# Side-chain requirements for an antibody against a DUF2187 protein

A protein surface that mixes charged and hydrophobic side chains sets a binder two tasks: it must cover the nonpolar carbon without leaving the neighbouring charges buried and unpaired. The site considered here, on a DUF2187 domain-containing protein from Ligilactobacillus apodemi, is such a surface, built from strands, loops and helices. The binder is an antibody Fv. All structures and outcomes below are computed predictions, and none has been tested experimentally.

Target sequence: MDKMEKRKVRRTEEKFEVSAEGKPYVKGTHVEFTYKRHKFTGIIEKQLRNSAIIVFDPEFADSYIALELKQRIVISYAKMKIIVA

Starting design: VH: QVQLPESGPRLVKPSETLSLTCSVSGEPVLSFRADWTWIRQHPGKGLEWIGNIFFTGVAIYSPSLKTRLTISIDTSKNQFYLRLNSATAADTAVYYCARGLLKVGSDDLIYYKITVWGQGTTVTVSS VL: DIVMTQSPLSLPVTPGEPASISCRSSQSFLYPNAIRYIDWYLQKPGQSPQLLIYLLSNRASGVPDRFSGSGSGTYFTLKISRVEAEDVGVYYCMQDPRALSTFGQGTKVEIK

Predicted starting complex, target first:
């Protein structure tokens, strides 16, 4: 990512502090979550205060839900679990 | 500032492949906040969405064109492409590329909006 | 497939008067976080389209407050409270349920 891309992303974001619950869910963390009674996995792309933007893993990328959500979903930290190898 | 010039042959023979390039300037084509769209407009008609490619490389197509249409990204050239096989006169149109921008609101909703359009390129399909 | 039907298709106006354009979708979109995926675009003569209203009622950057969007269910309205000469062009509504964007047929607004 070059500085122009980072600048555009930063210009559109709200200022917030990641909650204590959210601190382990840094960008790049692999997580699982449930949405509409289906289990998914994905990578944290951006932390918010009490939730994070997750990019769906490739195996879900052509699923109905991932297509509709344009490959990204916001999930609260309370509703996700870190996947450890 | 983002600019999206379209390019490609302006005349395509029937049954051949219509191929267009959208050159992205001002930002990387690979960005988690941006997806890329092709829209066309037949002479004297309205806008027709024809397909989208997400930053992940996954594409989705209008059902009417799905069997003939491919959209792809080349990150090394910072471009994305339209390829429409088996062209007919009905494919004559102005073709636009466009940027879809995803934003996160205060309610954690993700919004999609088409924020930047190319200038359009006219493609004529005739013998 | 979602069909977006605009009315009227042609709208001659007098500057200074209000204008209203309707858009009806063939079915309601029922995803939890996306209940109002209606956008409006304006294509001025000889130009590429531009975003006017997103997510039902939010004006895009630089769009004057004489433009407003509203609606619910399957019926949506764009209003111009006081038409100006620069407002001529073709207005399109759009929805993108399941990422399959669908435009209305367009409404051509022109000065009488």
């Amino acid at each position: 990512m070059d500085k122009m891309e980072k600048r555009k992303v930063r210009r559109t974001e709200e200022k917030f502090e990641v909650s204590a619950e959210g601190k382990p869910y840094v960008k790049g963390t692999h997580v699982e979550f449930t949405y509409k009674r289906h289990k998914f996995t994905g990578i944290i792309e951006k932390q918010l205060r009490n939730s994070a933007i997750i990019v769906f893993d490739p195996e879900f990328a052509d699923s109905y839900i991932a297509l509709e959500l344009k490959q990204r979903i916001v999930i609260s930290y309370a509703k996700m679990k870190i996947i450890v190898a | 500032q983002v600019q999206l010039p379209e390019s490609g042959p302006r005349l395509v023979k029937p049954s051949e492949t219509l191929s267009l390039t959208c050159s992205v300037s001002g930002e990387p084509v690979l960005s988690f906040r941006a997806d890329w769209t092709w829209i066309r407009q037949h002479p004297g008609k309205g806008l027709e969405w024809i397909g989208n490619i997400f930053f992940t490389g996954v594409a989705i197509y209008s059902p009417s064109l799905k069997t003939r249409l491919t959209i792809s990204i080349d990150t090394s050239k910072n471009q994305f492409y339209l390829r429409l096989n088996s062209a007919t006169a009905a494919d004559t149109a102005v073709y636009y590329c466009a940027r879809g921008l995803l934003k996160v609101g205060s309610d954690d909703l993700i919004y999609y909006k088409i924020t930047v359009w190319g200038q359009g390129t006219t493609v004529t399909v005739s013998s | 497939d979602i069909v977006m039907t605009q009315s009227p298709l042609s709208l001659p106006v007098t500057p200074g008067e209000p204008a209203s354009i309707s858009c009806r979708s063939s079915q309601s979109f029922l995803y939890p976080n996306a209940i109002r995926y209606i956008d409006w675009y304006l294509q001025k003569p000889g130009q590429s389209p531009q975003l006017l209203i997103y997510l039902l009622s939010n004006r895009a950057s630089g769009v004057p407050d004489r433009f407003s969007g509203s609606g619910s269910g399957t019926y949506f309205t764009l209003k111009i409270s006081r038409v100006e000469a620069e407002d001529v062009g073709v207005y399109y509504c759009m929805q993108d349920p399941r990422a399959l964007s669908t435009f209305g047929q367009g409404t051509k607004v022109e000065i009488k």

Numbering runs sequentially along each chain, not by an antibody scheme. Binder residues are labelled heavy or light, and unlabelled residues belong to the target. Each trial is built on and compared with the reference, meaning the best design so far.

At the start, heavy F32 rests on E45 and forms a backbone hydrogen bond to R72. Heavy D35 pairs with R72, while heavy F55, L102 and I110 pack against it. Heavy F54, heavy Y112 and light D96 meet the adjacent loop at K70.

## Trial 1. Heavy 28 and 33

Two heavy replacements, P to S at position 28 and R to S at position 33, leave computed binding essentially unchanged. Heavy 28 has no stable target contact in either form. Heavy R33 gives up a salt bridge to E13, and the serine only grazes R72, while heavy A34 gains a backbone hydrogen bond to R72. The salt bridge appears dispensable, or is offset by the new bond. The starting design remains the reference.

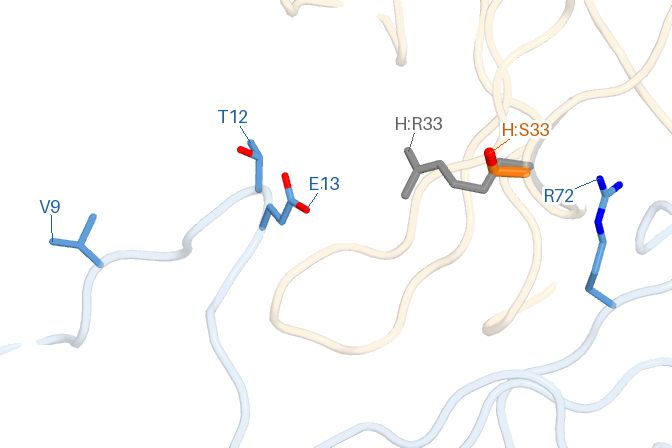
Heavy R to S at position 33 near V9, T12, E13 and R72, with the old side chain in gray, the new one in orange and target residues in blue. In every panel, a dashed line is a polar contact in that particular model; a bond that most other predictions lack is treated as absent in the text.

## Trial 2. Heavy 103

Replacing K with L at heavy position 103 makes no appreciable predicted difference. The lysine only brushes T12, and the leucine finds no lasting partner, so its hydrophobicity seems to go unused. As the pose shifts, heavy D108 trades a hydrogen bond to S51 for a salt bridge to R10.

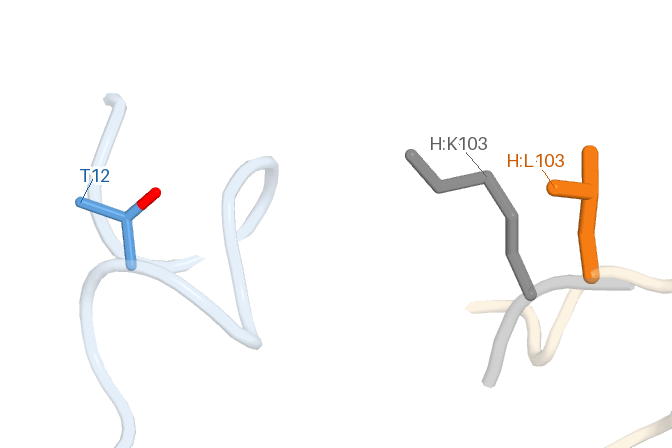
Heavy K to L at position 103, with T12.

## Trial 3. Heavy 30, 33 and 55, light 31

Heavy L to I at position 30, R to E at 33 and F to S at 55, with light Y to D at 31, give a large predicted loss. No reliable binding pose emerges. In the reference, heavy R33 pairs with E13, heavy F55 covers V55 and R72, light Y31 skims K36 and E68, and heavy L30 has no regular partner. The cause cannot be assigned among the four.

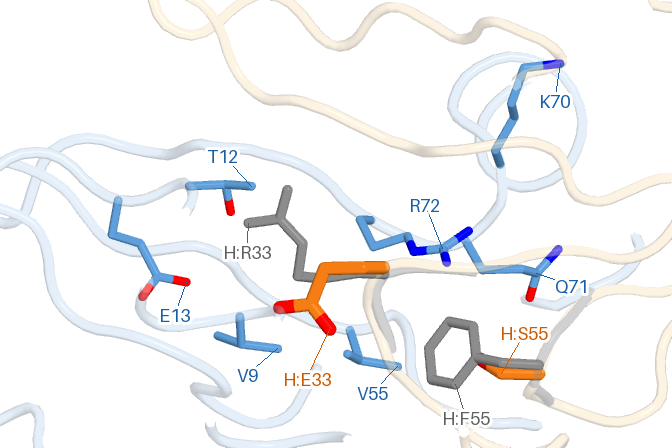
Heavy F to S at position 55 and R to E at 33, overlaid on the reference pose near E13, V55 and R72.

## Trial 4. Heavy 58

With V to T at heavy position 58, computed binding holds level. The valine lightly touches A61, L67 and Q71, and the similarly shaped threonine does the same while also brushing D62. The pose moves and heavy I60 settles on L67. A hydroxyl seems tolerable at this loosely packed edge, but is not retained.

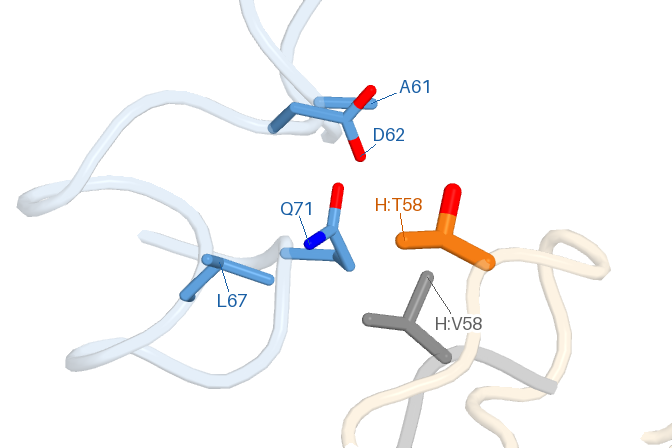
Heavy V to T at position 58, with A61, D62, L67 and Q71.

## Trial 5. Heavy 32 and 54

Heavy F to N at position 32 and F to L at position 54 send computed binding sharply down. The variant cannot be placed on the target with confidence. One ring had rested on E45, the other on K70 and Q71. Flat aromatic faces suit the methylene stretches of such long polar side chains, so losing either or both is a plausible cause.

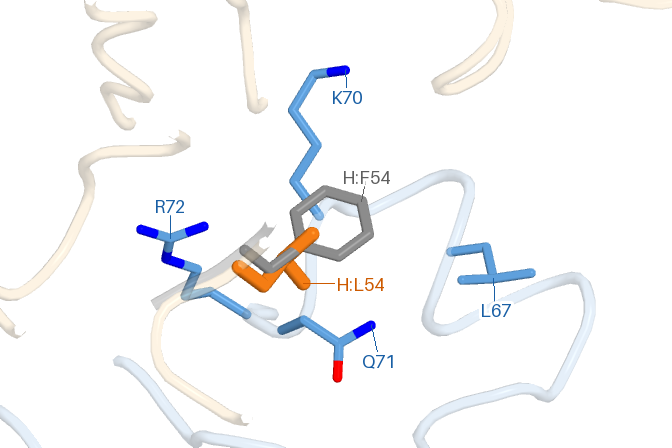
Heavy F to L at position 54, overlaid on the reference pose near L67, K70, Q71 and R72.

## Trial 6. Heavy 115, light 34

Heavy T to D at position 115 and light A to G at position 34 produce a predicted gain. Neither position holds a steady target contact before or after, so direct contacts do not explain it. The pose does shift, perhaps through altered loop geometry. Both replacements enter the new reference, in which heavy R33 lies near the like-charged K46 and heavy F54 also covers L67.

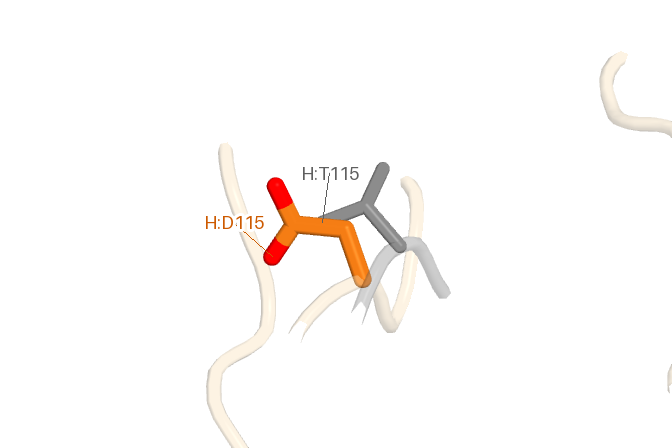
Heavy T to D at position 115, with no target residue close enough to draw.

## Trial 7. Heavy 33 and 112

Computed binding stays about the same after heavy R to D at position 33 and Y to F at position 112. The aspartate removes the positive charge beside K46 and just reaches R72. Without its hydroxyl, the heavy 112 ring packs on R72 as well as K70, and heavy F32 gains I53. These apparently favorable changes bring no net benefit, and the reference stands.

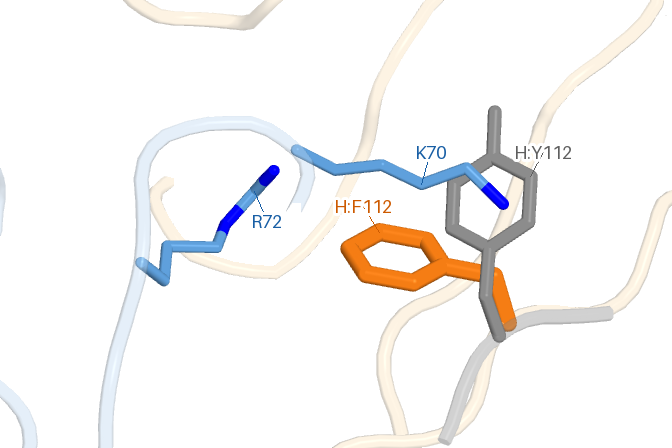
Heavy Y to F at position 112, with K70 and R72.

## Trial 8. Heavy 54, light 29

A large predicted loss follows heavy F to H at position 54 and light F to K at position 29. The smaller, more polar histidine keeps K70 and Q71 but loses L67. Light F29 had packed on E68, whereas the lysine, despite its complementary charge, makes no persistent contact. Light P32 also leaves L69. Heavy A34 gains a backbone hydrogen bond to R72, which seemingly cannot make up for the lost packing.

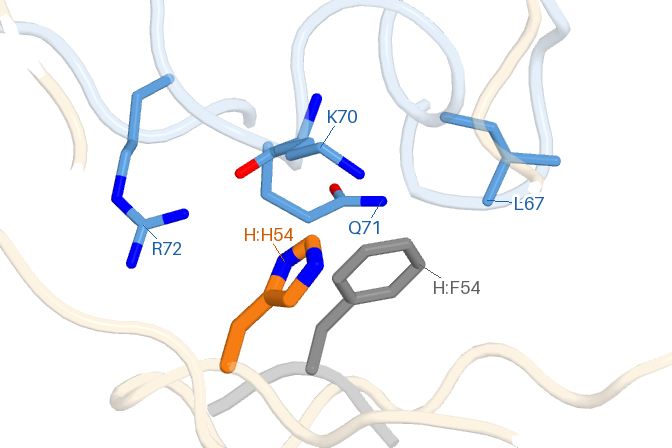
Heavy F to H at position 54, with L67, K70, Q71 and R72.

## Trial 9. Heavy 54, 55, 56 and 110

Four heavy replacements, F to I at position 54, F to L at 55, T to S at 56 and I to L at 110, bring computed binding far down. No dependable pose remains. In the reference, heavy F54 covers L67, K70 and Q71, heavy F55 covers V55 and R72, heavy T56 meets Q71, and heavy I110 lies on R72 and V74. Each replacement roughly preserves polarity, which suggests that shape matters somewhere in this group.

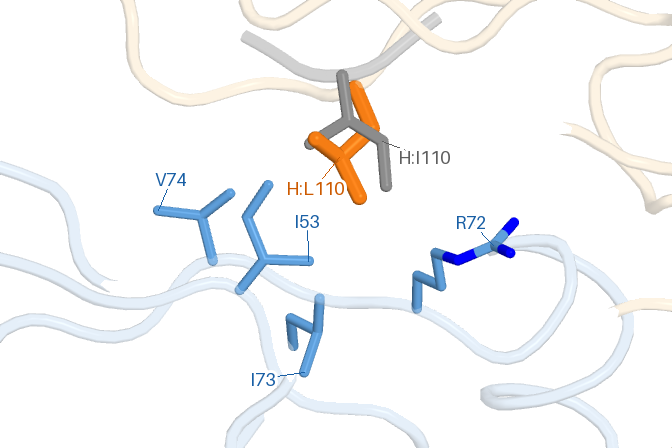
Heavy I to L at position 110, with I53, R72, I73 and V74.

## Trial 10. Heavy 32, 55 and 102, light 98

Heavy F to D at position 32, F to I at 55 and L to I at 102, together with light R to F at 98, result in a substantial predicted loss. In a shifted pose, both isoleucines keep their predecessors' partners, and light F98 adds E68 to its packing on Y64. Heavy D32 gains a salt bridge to K27, but loses the backbone hydrogen bond to R72 and sits against the like-charged E45. That makes it the likeliest cause, although it is not tested alone.

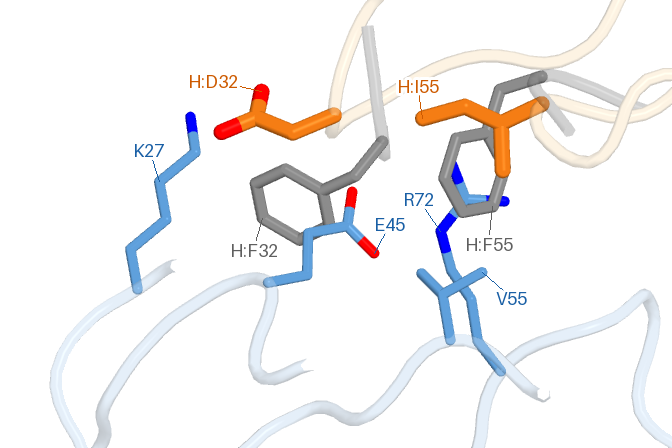
Heavy F to D at position 32 and F to I at 55 near K27, E45, V55 and R72, with the old binder overlaid on the new pose.

## Trial 11. Heavy 54, light 98

Computed binding falls steeply with heavy F to N at position 54 and light R to L at position 98. The modelled complex has no well-defined pose. A small amide is unlikely to span L67, K70 and Q71 as the ring does, though disturbing the packing of light R98 on Y64 may also contribute.

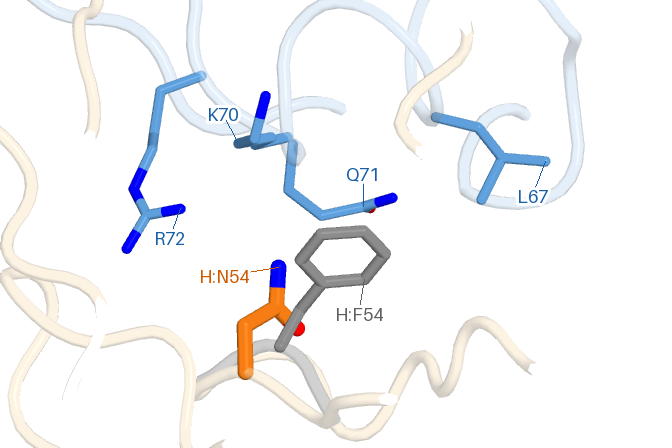
Heavy F to N at position 54, overlaid on the reference pose near L67, K70, Q71 and R72.

## Trial 12. Heavy 33, 55 and 112, light 32

With heavy R to E at position 33, F to A at 55 and Y to F at 112, plus light P to D at 32, computed binding goes up. Heavy E33 removes the like charge near K46 and lightly touches K46 and R72, while heavy F112 adds R72 to its K70 contact. Light D32 merely grazes K36, where the proline had packed on E68 and L69.

Heavy A55 loses steady contact with the target, but in the shifted pose heavy F54 leaves K70 and takes over V55 and R72. Heavy V58 closes on Q71, and light R98 leaves Y64. The alanine may make room for its neighbour's ring, although no single replacement can be credited. All four pass into the new reference.

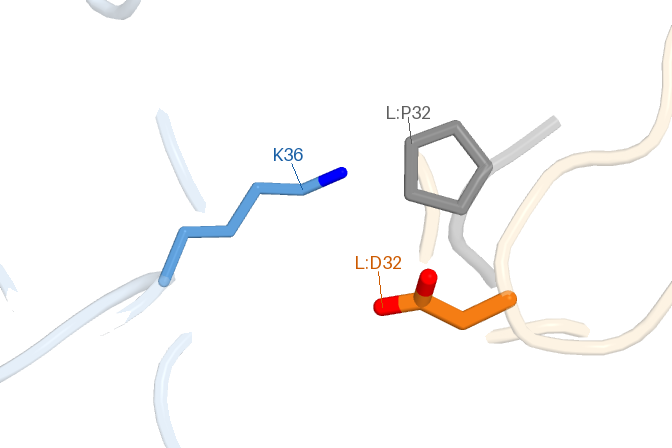
Light P to D at position 32 near K36, with the old binder overlaid on the new pose.

## Trial 13. Heavy 58

Heavy V to L at position 58 causes a large predicted loss. The leucine keeps Q71 and adds A61, but the pose shifts and light A99 loses its packing on E68 and K70. Since threonine was tolerated in an earlier reference, this position may prefer a compact, beta-branched side chain, with the longer leucine displacing the binder.

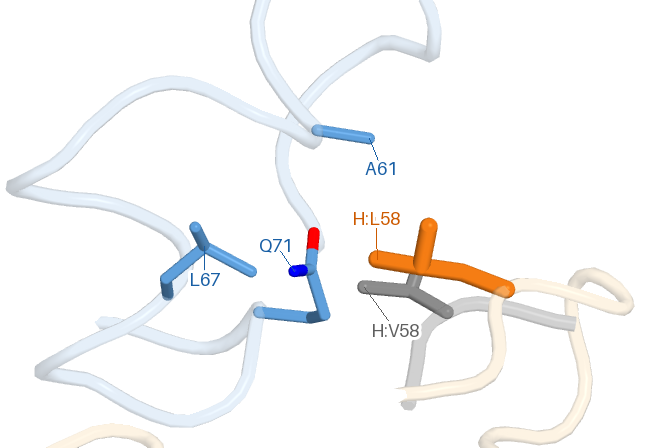
Heavy V to L at position 58, with A61, L67 and Q71.

## Trial 14. Heavy 113

Changing K to T at heavy position 113 yields a predicted gain. Neither residue makes sustained contact with the target, so the effect is presumably indirect. The pose shifts, bringing heavy S106 onto K8 and light N58 onto V9, while light A99 leaves K70. Removing a positive charge may also suit a site rich in lysine and arginine. This variant becomes the reference.

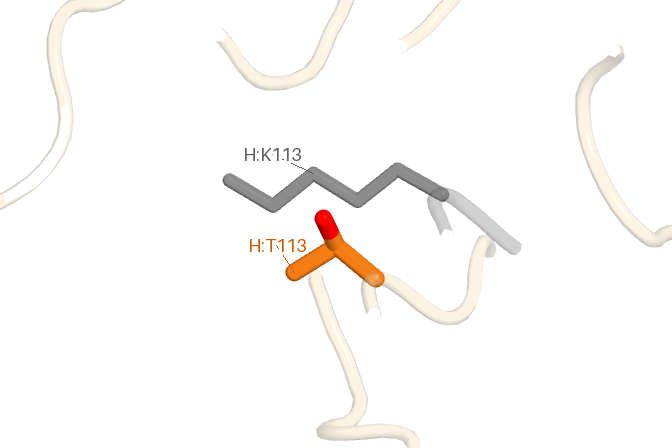
Heavy K to T at position 113, with no target residue within drawing range.

## Trial 15. Heavy 32, light 54

Heavy F to N at position 32 and light Y to H at position 54 lower computed binding drastically. The pose becomes uncertain. Heavy F32 now spans E45, K46 and I53 and hydrogen bonds to R72 through its backbone, whereas light Y54 is a framework residue without regular target contact. Loss of the heavy-chain ring is the more direct explanation, though a framework effect cannot be excluded.

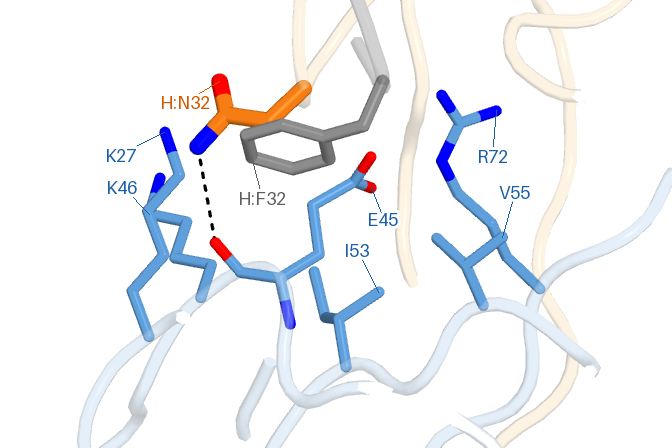
Heavy F to N at position 32, with E45, K46, I53 and R72.

## Trial 16. Heavy 106 and 112

The heavy replacements S to Y at position 106 and F to Q at position 112 give a pronounced predicted loss. The tyrosine adds M4 to the K8 contact, but the glutamine only skims K70 where the ring had covered K70 and R72. In the altered pose, heavy F32 trades K46 and I53 for V55, and heavy D35 loses its salt bridge to K70. Heavy D108 gains V74 and heavy I110 a backbone hydrogen bond to K70, yet these apparently cannot offset the disruption.

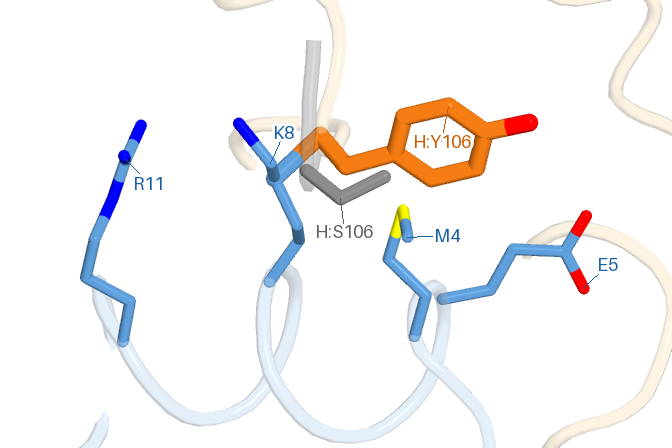
Heavy S to Y at position 106, with M4, E5, K8 and R11.

## Trial 17. Heavy 33, 34, 54 and 112

Heavy E to D at position 33, A to F at 34, F to L at 54 and F to Y at 112 take computed binding down by a wide margin. No trustworthy pose is found. Heavy D33 and Y112 have each been tolerated before, which directs suspicion to the other two. A bulky residue at heavy 34 could disturb its backbone hydrogen bond to R72, and leucine at heavy 54 removes the ring covering V55, Q71 and R72.

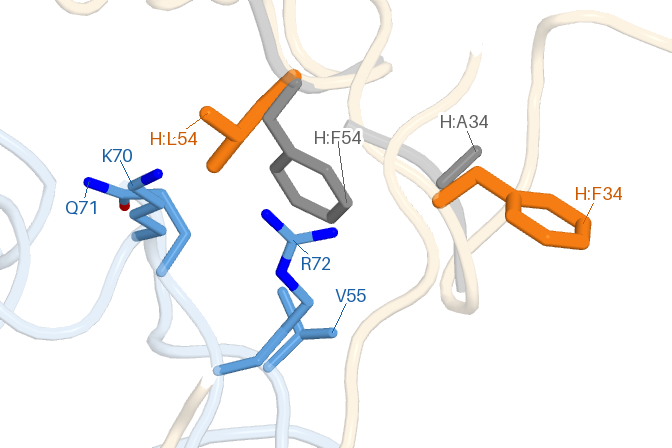
Heavy F to L at position 54 and A to F at 34, overlaid on the reference pose near V55, K70, Q71 and R72.

## The resulting design and its interface

The best design is that of trial 14, with a large predicted gain over the start and a confidently modelled interface. It carries heavy E33, A55, F112, T113 and D115, and light D32 and G34.

Final design: VH: QVQLPESGPRLVKPSETLSLTCSVSGEPVLSFEADWTWIRQHPGKGLEWIGNIFATGVAIYSPSLKTRLTISIDTSKNQFYLRLNSATAADTAVYYCARGLLKVGSDDLIYFTIDVWGQGTTVTVSS VL: DIVMTQSPLSLPVTPGEPASISCRSSQSFLYDNGIRYIDWYLQKPGQSPQLLIYLLSNRASGVPDRFSGSGSGTYFTLKISRVEAEDVGVYYCMQDPRALSTFGQGTKVEIK

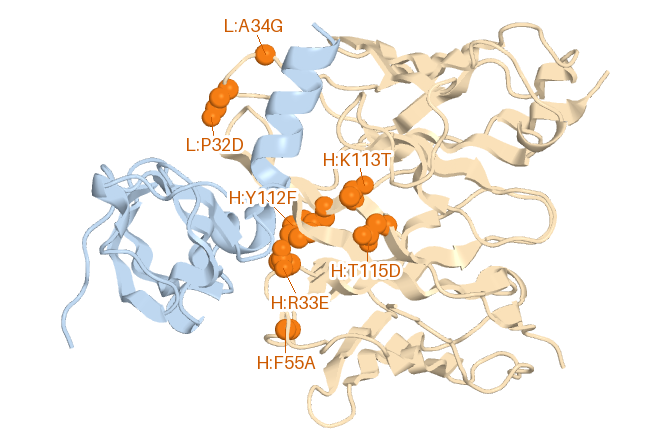
The final complex, with the target in pale blue, the binder in pale orange and side chains that differ from the start as orange spheres.

The predictions favor a binder that surrounds R72 and K70 with nonpolar packing while satisfying their polar groups. Heavy D35 forms salt bridges to both, the backbones of heavy F32 and A34 hydrogen bond to R72, and that of light P97 bonds to K70. Heavy L102 and I110 cover R72 and the hydrophobic strand residues I53, I73 and V74. At the margins, heavy I60 meets L67, while heavy V104, S106 and D108 and light N58 engage the helix running from K8 to T12.

Aromatic rings are favored at heavy 32, 54 and 112. Every variant replacing heavy F32 or F54 shows a large predicted loss, although always alongside other replacements, and heavy 112 accepts either F or Y. Heavy 55 can do without its ring when heavy F54 covers V55 and R72, and heavy 58 is best kept compact. The predictions argue against an acid at heavy 32 beside E45, a longer side chain at heavy 58, and trading central packing for peripheral contacts. They also reward some replacements away from the contact surface, such as threonine at heavy 113, probably by changing how the binder sits on the target.